# Reading mutations in a minibinder against an IPExxxVDY family protein

The target was an IPExxxVDY family protein from a Chitinophagales bacterium.

Target sequence: MAVKKKLMMPDAESECVSIGIVSPLKDYRLCWFLNNCLDIDLQKVNDLDITDPQKRKQLLFTRFKYEEPVTRSEFYVLQNKINAAYLLPEIKQADFILLIKGSYYQQHQKEIINKIKTVQEIQITVPFDMATLKSKKNILLYDDEKRK

Starting binder sequence: DREEDRLLDQAIDAFSEAASENLGKASLDALKALFESSRARLREYLAENGRAGEERMFLNVYWQYARASLEEEFGDRPEIRELIRELKREAEQ

Backbone model:
Amino acid sequence: MAVKKKLMMPDAESECVSIGIVSPLKDYRLCWFLNNCLDIDLQKVNDLDITDPQKRKQLLFTRFKYEEPVTRSEFYVLQNKINAAYLLPEIKQADFILLIKGSYYQQHQKEIINKIKTVQEIQITVPFDMATLKSKKNILLYDDEKRK
Amino acid sequence: DREEDRLLDQAIDAFSEAASENLGKASLDALKALFESSRARLREYLAENGRAGEERMFLNVYWQYARASLEEEFGDRPEIRELIRELKREAEQ
Repeated sequence: MAVKKKLMMPDAESECVSIGIVSPLKDYRLCWFLNNCLDIDLQKVNDLDITDPQKRKQLLFTRFKYEEPVTRSEFYVLQNKINAAYLLPEIKQADFILLIKGSYYQQHQKEIINKIKTVQEIQITVPFDMATLKSKKNILLYDDEKRK
Repeated sequence: DREEDRLLDQAIDAFSEAASENLGKASLDALKALFESSRARLREYLAENGRAGEERMFLNVYWQYARASLEEEFGDRPEIRELIRELKREAEQ
């Protein structure tokens, strides 16, 4: 049970806006453009570590986070693809995943998509429902710091 | 892709590798020196190649990744928090 990763999403709760992003941008350039168009401040945080203890192969997916003070919403940008490995294999076309945890933005998904589409280098946005993905466990990893 | 992105990636990787070594207090001074020298090189490259407009983004990103490396390797310690603050002030100059 020595999982070092933080739990990023509630269990099967549907309080999450989930958008796949197809873009050739480097992760930090994407976040810079998203910060401008969404008026947020995504910051690099520790990678999401998907390490299979039995195979002992470490896969580190980059992760950016911002907690919006007024709404207490948590924004994440996650790398979805490393070479041939995927964080969420069900949406292989997405290079990145934008997640917005919290109830405030549930009714504003279209506005979020419209804003991020103003970024020229974002080719496709793919809204999806995280609760329906078998791979959601890759994001909902045990984190002893969060178990209470 | 772009040469400035490659240089940034190299600086990020070098800092992360240096942070992963457990060298004690002298290593914290060495990490600070590494960050400062890489920051200066990045800034110089951007200025010399007509990319001065990207300086703020690149230096802030470098600091973000350096902070993440320090937090991963050392956790939440007073001397690490202070180093992170010092590096941020350097990146904003």

All structures and outcomes here were computed rather than measured, with each mutation judged by how a prediction rated the interface.

## 1. S27A

S27A ranked far below the starting design, which served as the first reference. Binder Ser27, in helix 2, had no consistent contact with the target, yet with alanine there the binder could not be placed reliably. The contacts did not explain this result.

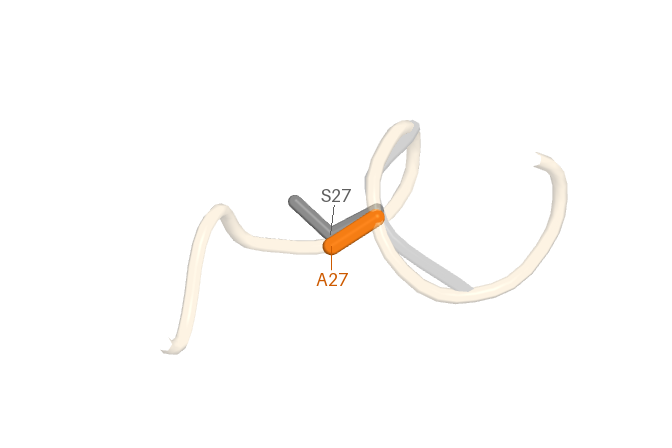
S27A laid onto the earlier pose, with the old side chain gray and the new one orange; target residues, blue in these close-ups, are too distant to appear. Here and below, any dashes link polar atoms that lie close in one sampled model; some don't hold up in repeat predictions, and the text doesn't count them.

## 2. R2G and A68D

R2G with A68D came out far behind in the prediction. Binder Arg2, in the N-terminal loop, had rested against target Arg29 despite their like charges, while Ala68 in helix 3 had grazed target Lys44, Val45 and Asn46. The mutant had no dependable pose. Aspartate may have been costly to bury beside a valine, but the glycine could also have been responsible.

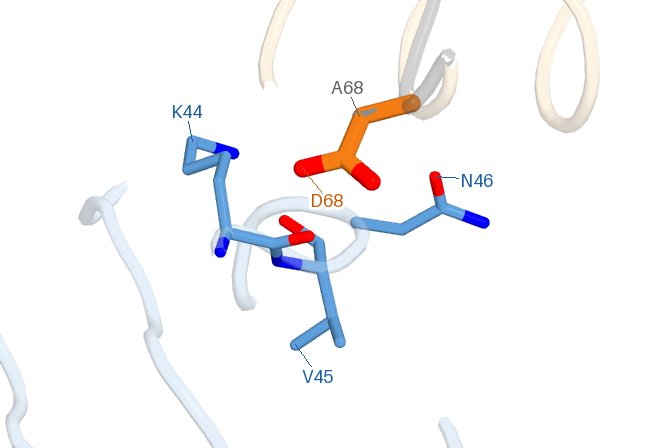
A68D laid onto the earlier pose, beside target Lys44, Val45 and Asn46.

## 3. V61I and Y65H

Combining V61I and Y65H lowered the ranking sharply. In binder helix 3, Val61 had packed against target Tyr28, and Tyr65 had hydrogen-bonded to target Asp27 while lying against Lys44 and Phe64. No convincing complex emerged. Histidine lacks tyrosine's reach and isoleucine adds bulk, so either might have spoiled the fit.

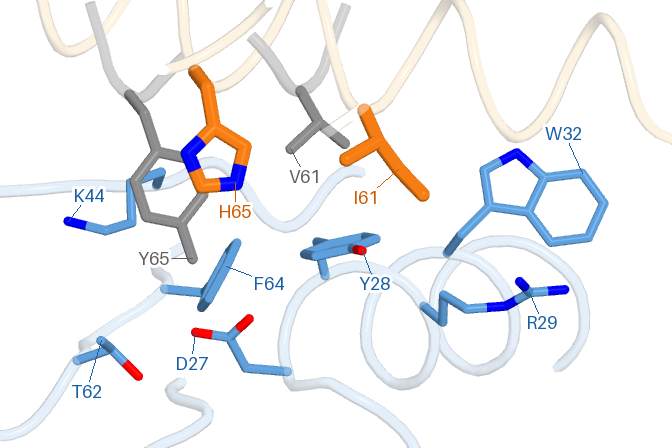
Y65H and V61I, with target residues including Asp27, Tyr28, Lys44 and Phe64.

## 4. L8V and M57I

The mutant carrying L8V and M57I ranked much lower. Binder Leu8, in helix 1, had touched target Tyr28, and Met57, in helix 3, had spanned target Arg29 and Trp32. The new placement was uncertain. Both replacements branch close to the backbone and reach less far, which plausibly weakened the packing, although their effects could not be separated.

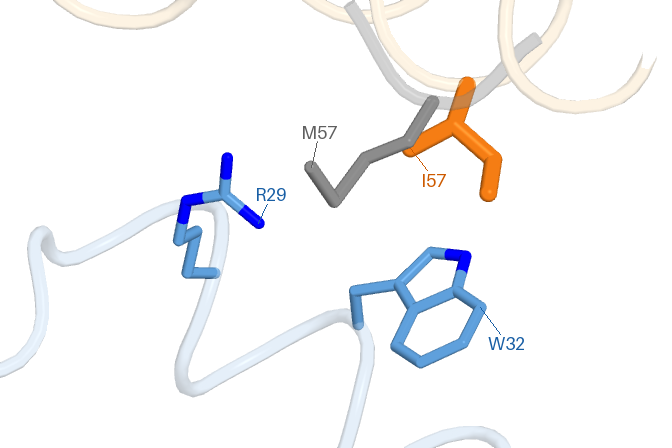
M57I beside target Arg29 and Trp32.

## 5. D5Y

D5Y fell far behind the reference and left no trustworthy pose. Binder Asp5, in helix 1, had formed a salt bridge with target Arg29 and a hydrogen bond to Tyr28, while nestling against Lys26 and Tyr28. A small, negative side chain suits such positive surroundings. Tyrosine removed the charge and added a large ring, probably a poor trade on both counts.

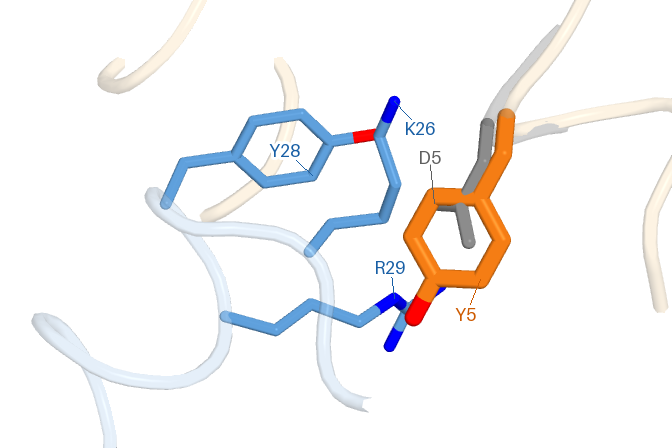
D5Y laid onto the earlier pose, near target Lys26, Tyr28 and Arg29.

## 6. E72K

E72K left the ranking essentially unchanged and was not kept. Whether glutamate or lysine, this residue of binder helix 3 only brushed target Asn46. Tolerance of a charge reversal suggested that it lay at the fringe of the interface.

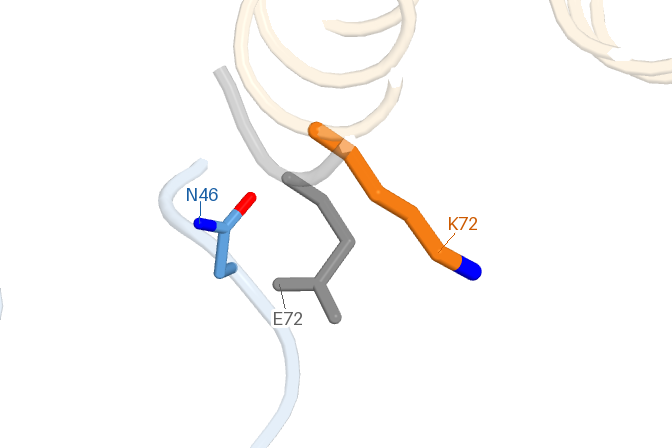
E72K next to target Asn46.

## 7. M57W

M57W ranked lower. The binder's new tryptophan kept the contact with target Trp32 and reached Tyr28 and Cys31, but left Arg29, and the pose shifted. Binder Arg2 gained a salt bridge with target Glu121, and the hydrogen bonds to target Tyr28 rearranged. Meanwhile, binder Glu54 lost its salt bridge with Arg29, and binder Gln64 stopped packing against target Gln43. The rigid ring apparently found room at the expense of existing interactions.

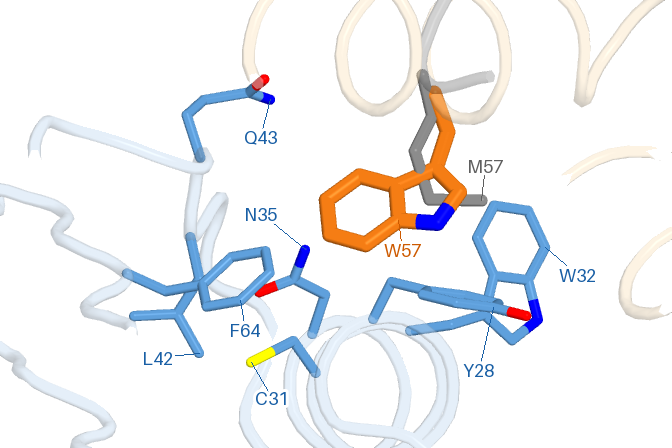
M57W with the old binder laid onto the new pose, among target residues including Tyr28, Cys31 and Trp32.

## 8. D1E and R67H

Together, D1E and R67H came out behind. Binder Asp1, at the chain's tip, had no regular partner, and glutamate merely skimmed target Lys26. In helix 3, binder Arg67 had hydrogen-bonded to target Gln43 and the backbone of Lys44, whereas the shorter histidine made no lasting contact. That loss was the likelier cause, though it was not tested alone.

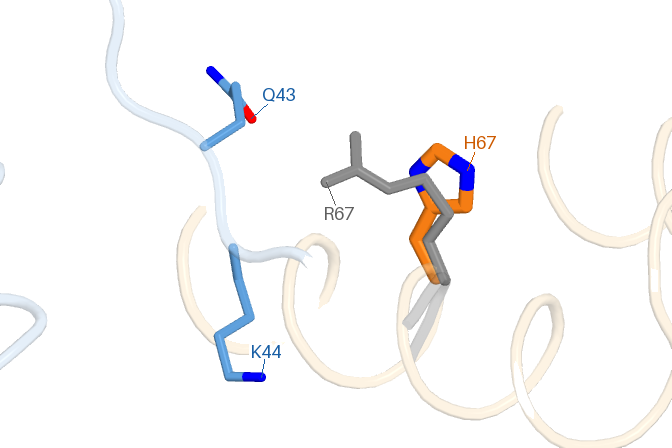
R67H near target Gln43 and Lys44.

## 9. D9W

With D9W, the binder ranked lower. Its Asp9, in helix 1, had formed a salt bridge with target Lys26. Tryptophan instead packed against and hydrogen-bonded to target Tyr28. Elsewhere, binder Trp63 gained contact with target Gln43, but binder Leu8, Phe58 and Tyr65 lost contacts with target Tyr28, Arg29 and Asp27, respectively. The new packing seemingly did not repay the missing charge pair and the disturbance nearby.

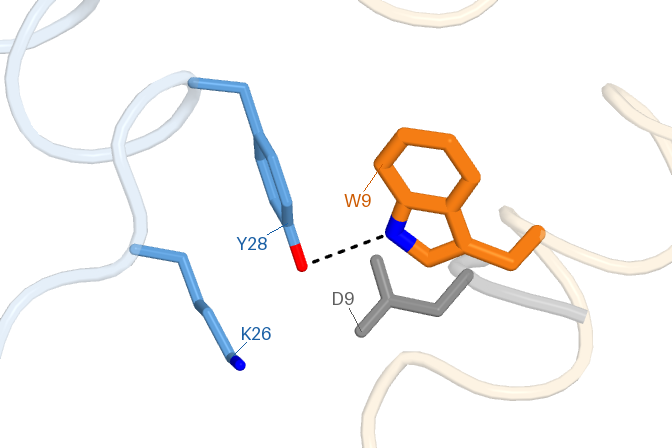
D9W beside target Lys26 and Tyr28.

## 10. A68V

A68V came out ahead and became the new reference. Where the binder's alanine had only grazed the target loop, valine packed against Lys44 and Val45. Its extra methyl groups probably filled a gap beside the target's valine and the hydrocarbon stretch of the lysine. The gain came even though binder Arg67 lost its hydrogen bond to target Gln43.

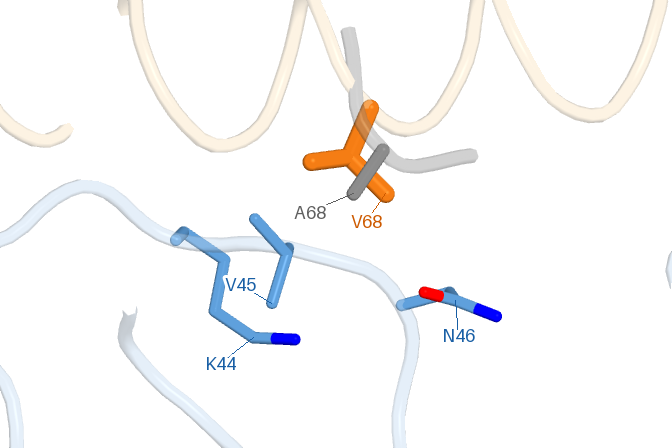
A68V beside target Lys44, Val45 and Asn46.

## 11. F58E and N60Q

F58E paired with N60Q ranked far lower, with no reliable placement of the binder. In its helix 3, Phe58 had lain against target Arg29, and Asn60 against target Trp32. Glutamate might seem a natural partner for arginine, but it cannot supply an aromatic face and may have left a hole in the binder's own packing. The glutamine's share remained unknown.

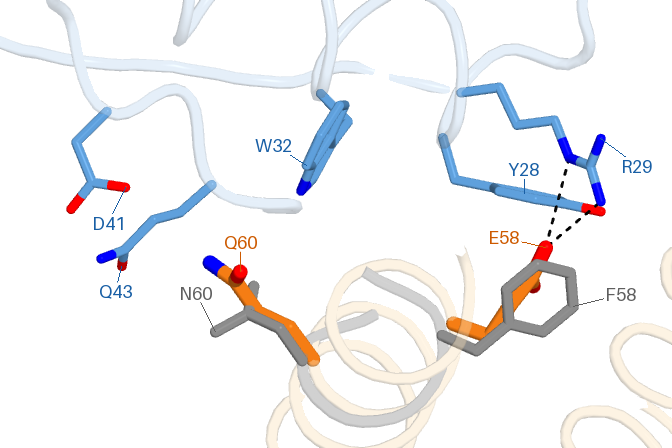
F58E and N60Q, with target Tyr28, Arg29, Trp32, Asp41 and Gln43.

## 12. D9E and N60Y

D9E with N60Y ranked higher, and both joined Val68 in the reference. Binder Glu9, one methylene longer than aspartate, kept the salt bridge with target Lys26 while also packing against and hydrogen-bonding to Tyr28. Binder Tyr60 retained the contact with target Trp32 and extended to Asp41 and Gln43, with both packing and hydrogen bonds. A ring with a polar tip suits this mixed aromatic and polar patch.

Binder Arg67 also regained its bond to Gln43, while binder Arg2 and Phe58 lost contact with target Arg29. Either mutation, or both, could have supplied the gain.

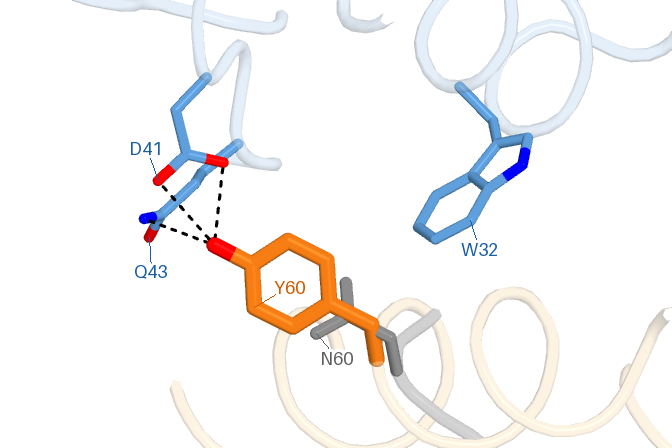
N60Y with target Trp32, Asp41 and Gln43.

## 13. M57Q

M57Q fell behind the reference. The binder's glutamine still touched target Trp32 but no longer Arg29. Binder Arg56 and Tyr60 also came away from Trp32, and Tyr60 stopped packing against target Gln43. Glutamine is close to methionine in length, so the result suggested that a nonpolar side chain helped hold this cluster together.

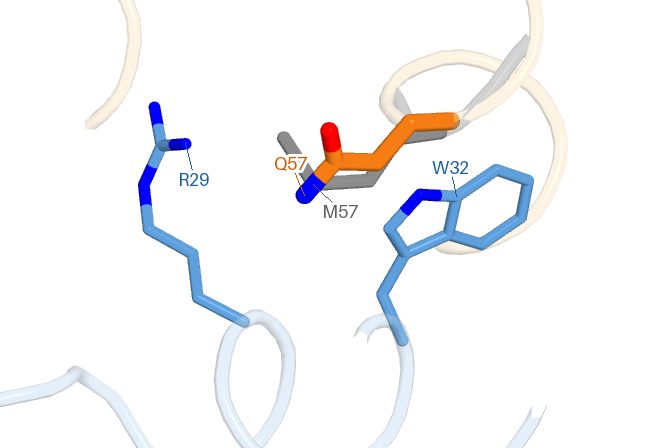
M57Q near target Arg29 and Trp32.

## 14. V61W

V61W ranked about level with the reference and was not adopted. Binder Val61 had touched only target Tyr28. Tryptophan added packing against Cys31, Gln43 and Phe64, plus a hydrogen bond to the Tyr28 backbone. However, binder Glu9 lost its hold on Tyr28, and binder Arg2 returned to the like-charged target Arg29. There appeared to be room for the ring, but gains and losses may have cancelled.

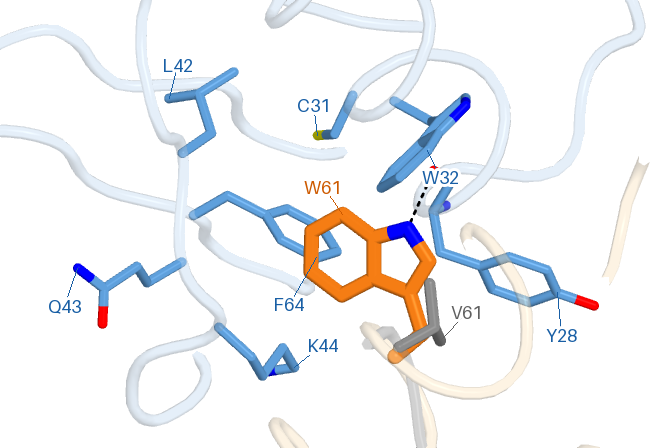
V61W among target residues including Tyr28, Cys31, Gln43 and Phe64.

## 15. M57I and V68T

The ranking dropped steeply with M57I and V68T. Binder Ile57 touched target Trp32 but not Arg29, while binder Arg56 and Tyr60 lost their packing against Trp32, much as with M57Q. Binder Thr68 still packed against target Lys44 and Val45, though with a hydroxyl replacing a methyl. The altered contacts pointed toward position 57, but a cost from the more polar threonine could not be excluded.

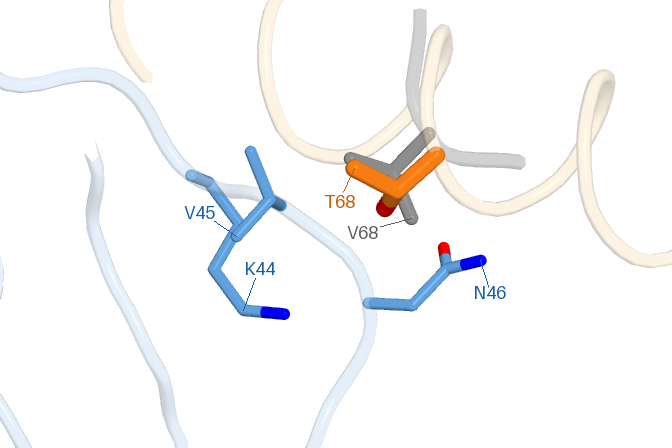
V68T beside target Lys44, Val45 and Asn46.

## 16. E9D and V68A

Restoring the original residues with E9D and V68A put the mutant behind. Binder Asp9 kept the salt bridge with target Lys26 but no longer reached Tyr28, and Ala68 again only skimmed the target loop at Lys44, Val45 and Asn46. Binder Tyr60 also lost its packing against target Gln43. Tyr60 alone therefore did not match the reference, although the costs of the two reversions could not be told apart.

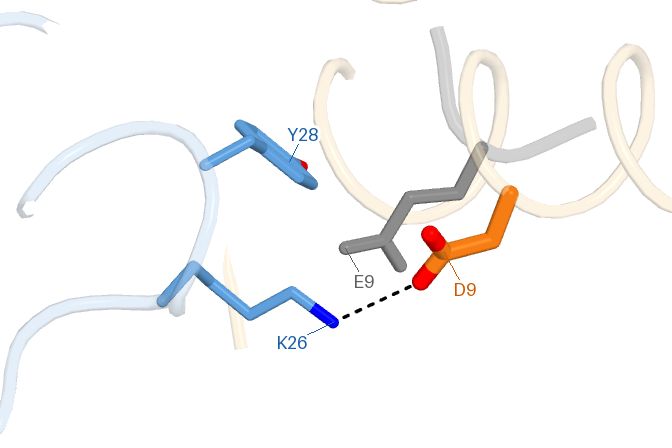
E9D near target Lys26 and Tyr28.

## 17. R67Y and V68G

R67Y with V68G came out far behind, and no credible pose remained. Binder Arg67 had hydrogen-bonded to target Gln43 and the Lys44 backbone, while Val68 had packed against target Lys44 and Val45. Tyrosine cannot mimic arginine's spread of hydrogen-bond donors, and glycine removes the side chain and tends to destabilize helices. Either could have loosened the grip on this loop.

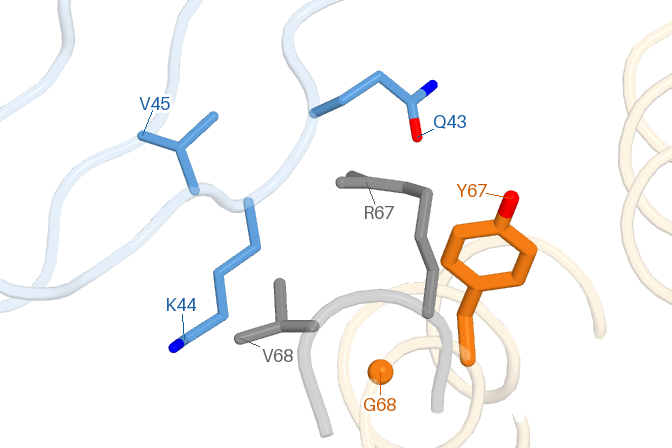
V68G and R67Y, with target Gln43, Lys44 and Val45.

## 18. E72T

E72T made no appreciable difference, so the reference stood. The binder's threonine hydrogen-bonded to target Asn46, which glutamate had only brushed, and binder Asp1 gained a salt bridge with target Lys26. Such peripheral bonds compete with water, which may be why they brought no clear benefit.

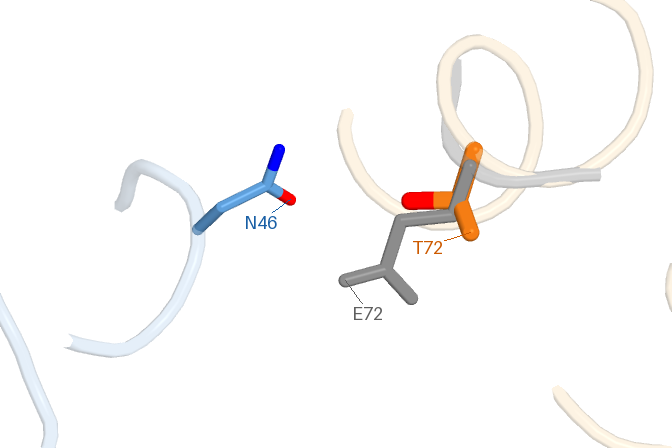
E72T next to target Asn46.

## The best design and what the target wants

The best design was mutant 12, carrying D9E, N60Y and A68V. It ranked far above the start, and its interface was predicted with confidence.

Final binder sequence: DREEDRLLEQAIDAFSEAASENLGKASLDALKALFESSRARLREYLAENGRAGEERMFLYVYWQYARVSLEEEFGDRPEIRELIRELKREAEQ

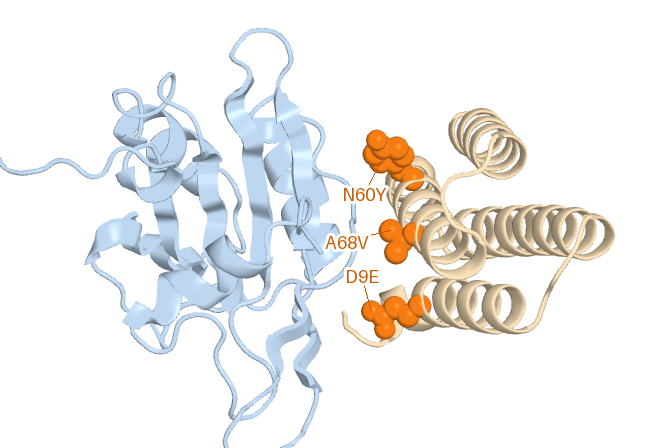
The whole final complex, with the target pale blue, the binder pale orange and the side chains that differ from the start as orange spheres.

The predictions favored acidic binder residues facing target Lys26 and Arg29. Asp5 and Glu54 paired with Arg29, while Glu9 reached both Lys26 and Tyr28. Large aromatic replacements at binder positions 5 and 9 ranked lower.

Around target Tyr28, Arg29 and Trp32, they favored fitted nonpolar packing from binder Leu8, Met57 and Val61. Flexible, unbranched methionine outranked every mutant that replaced it, whereas position 61 accepted tryptophan without benefit. Binder Tyr60 linked Trp32 to target Asp41 and Gln43.

Along the target loop from Gln43 to Val45, the favored binder offered hydrogen bonds from Gln64 and Arg67, aromatic packing from Trp63 and Tyr65, and a compact hydrophobic valine at 68. Position 72 was indifferent to the residues tried.

The predictions argued against giving up salt bridges for bulk, or adding contacts that displaced existing ones. They also suggested caution in replacing binder Phe58, Tyr65 or Arg67, each changed only in paired mutations, and Ser27, which mattered without any consistent contact with the target.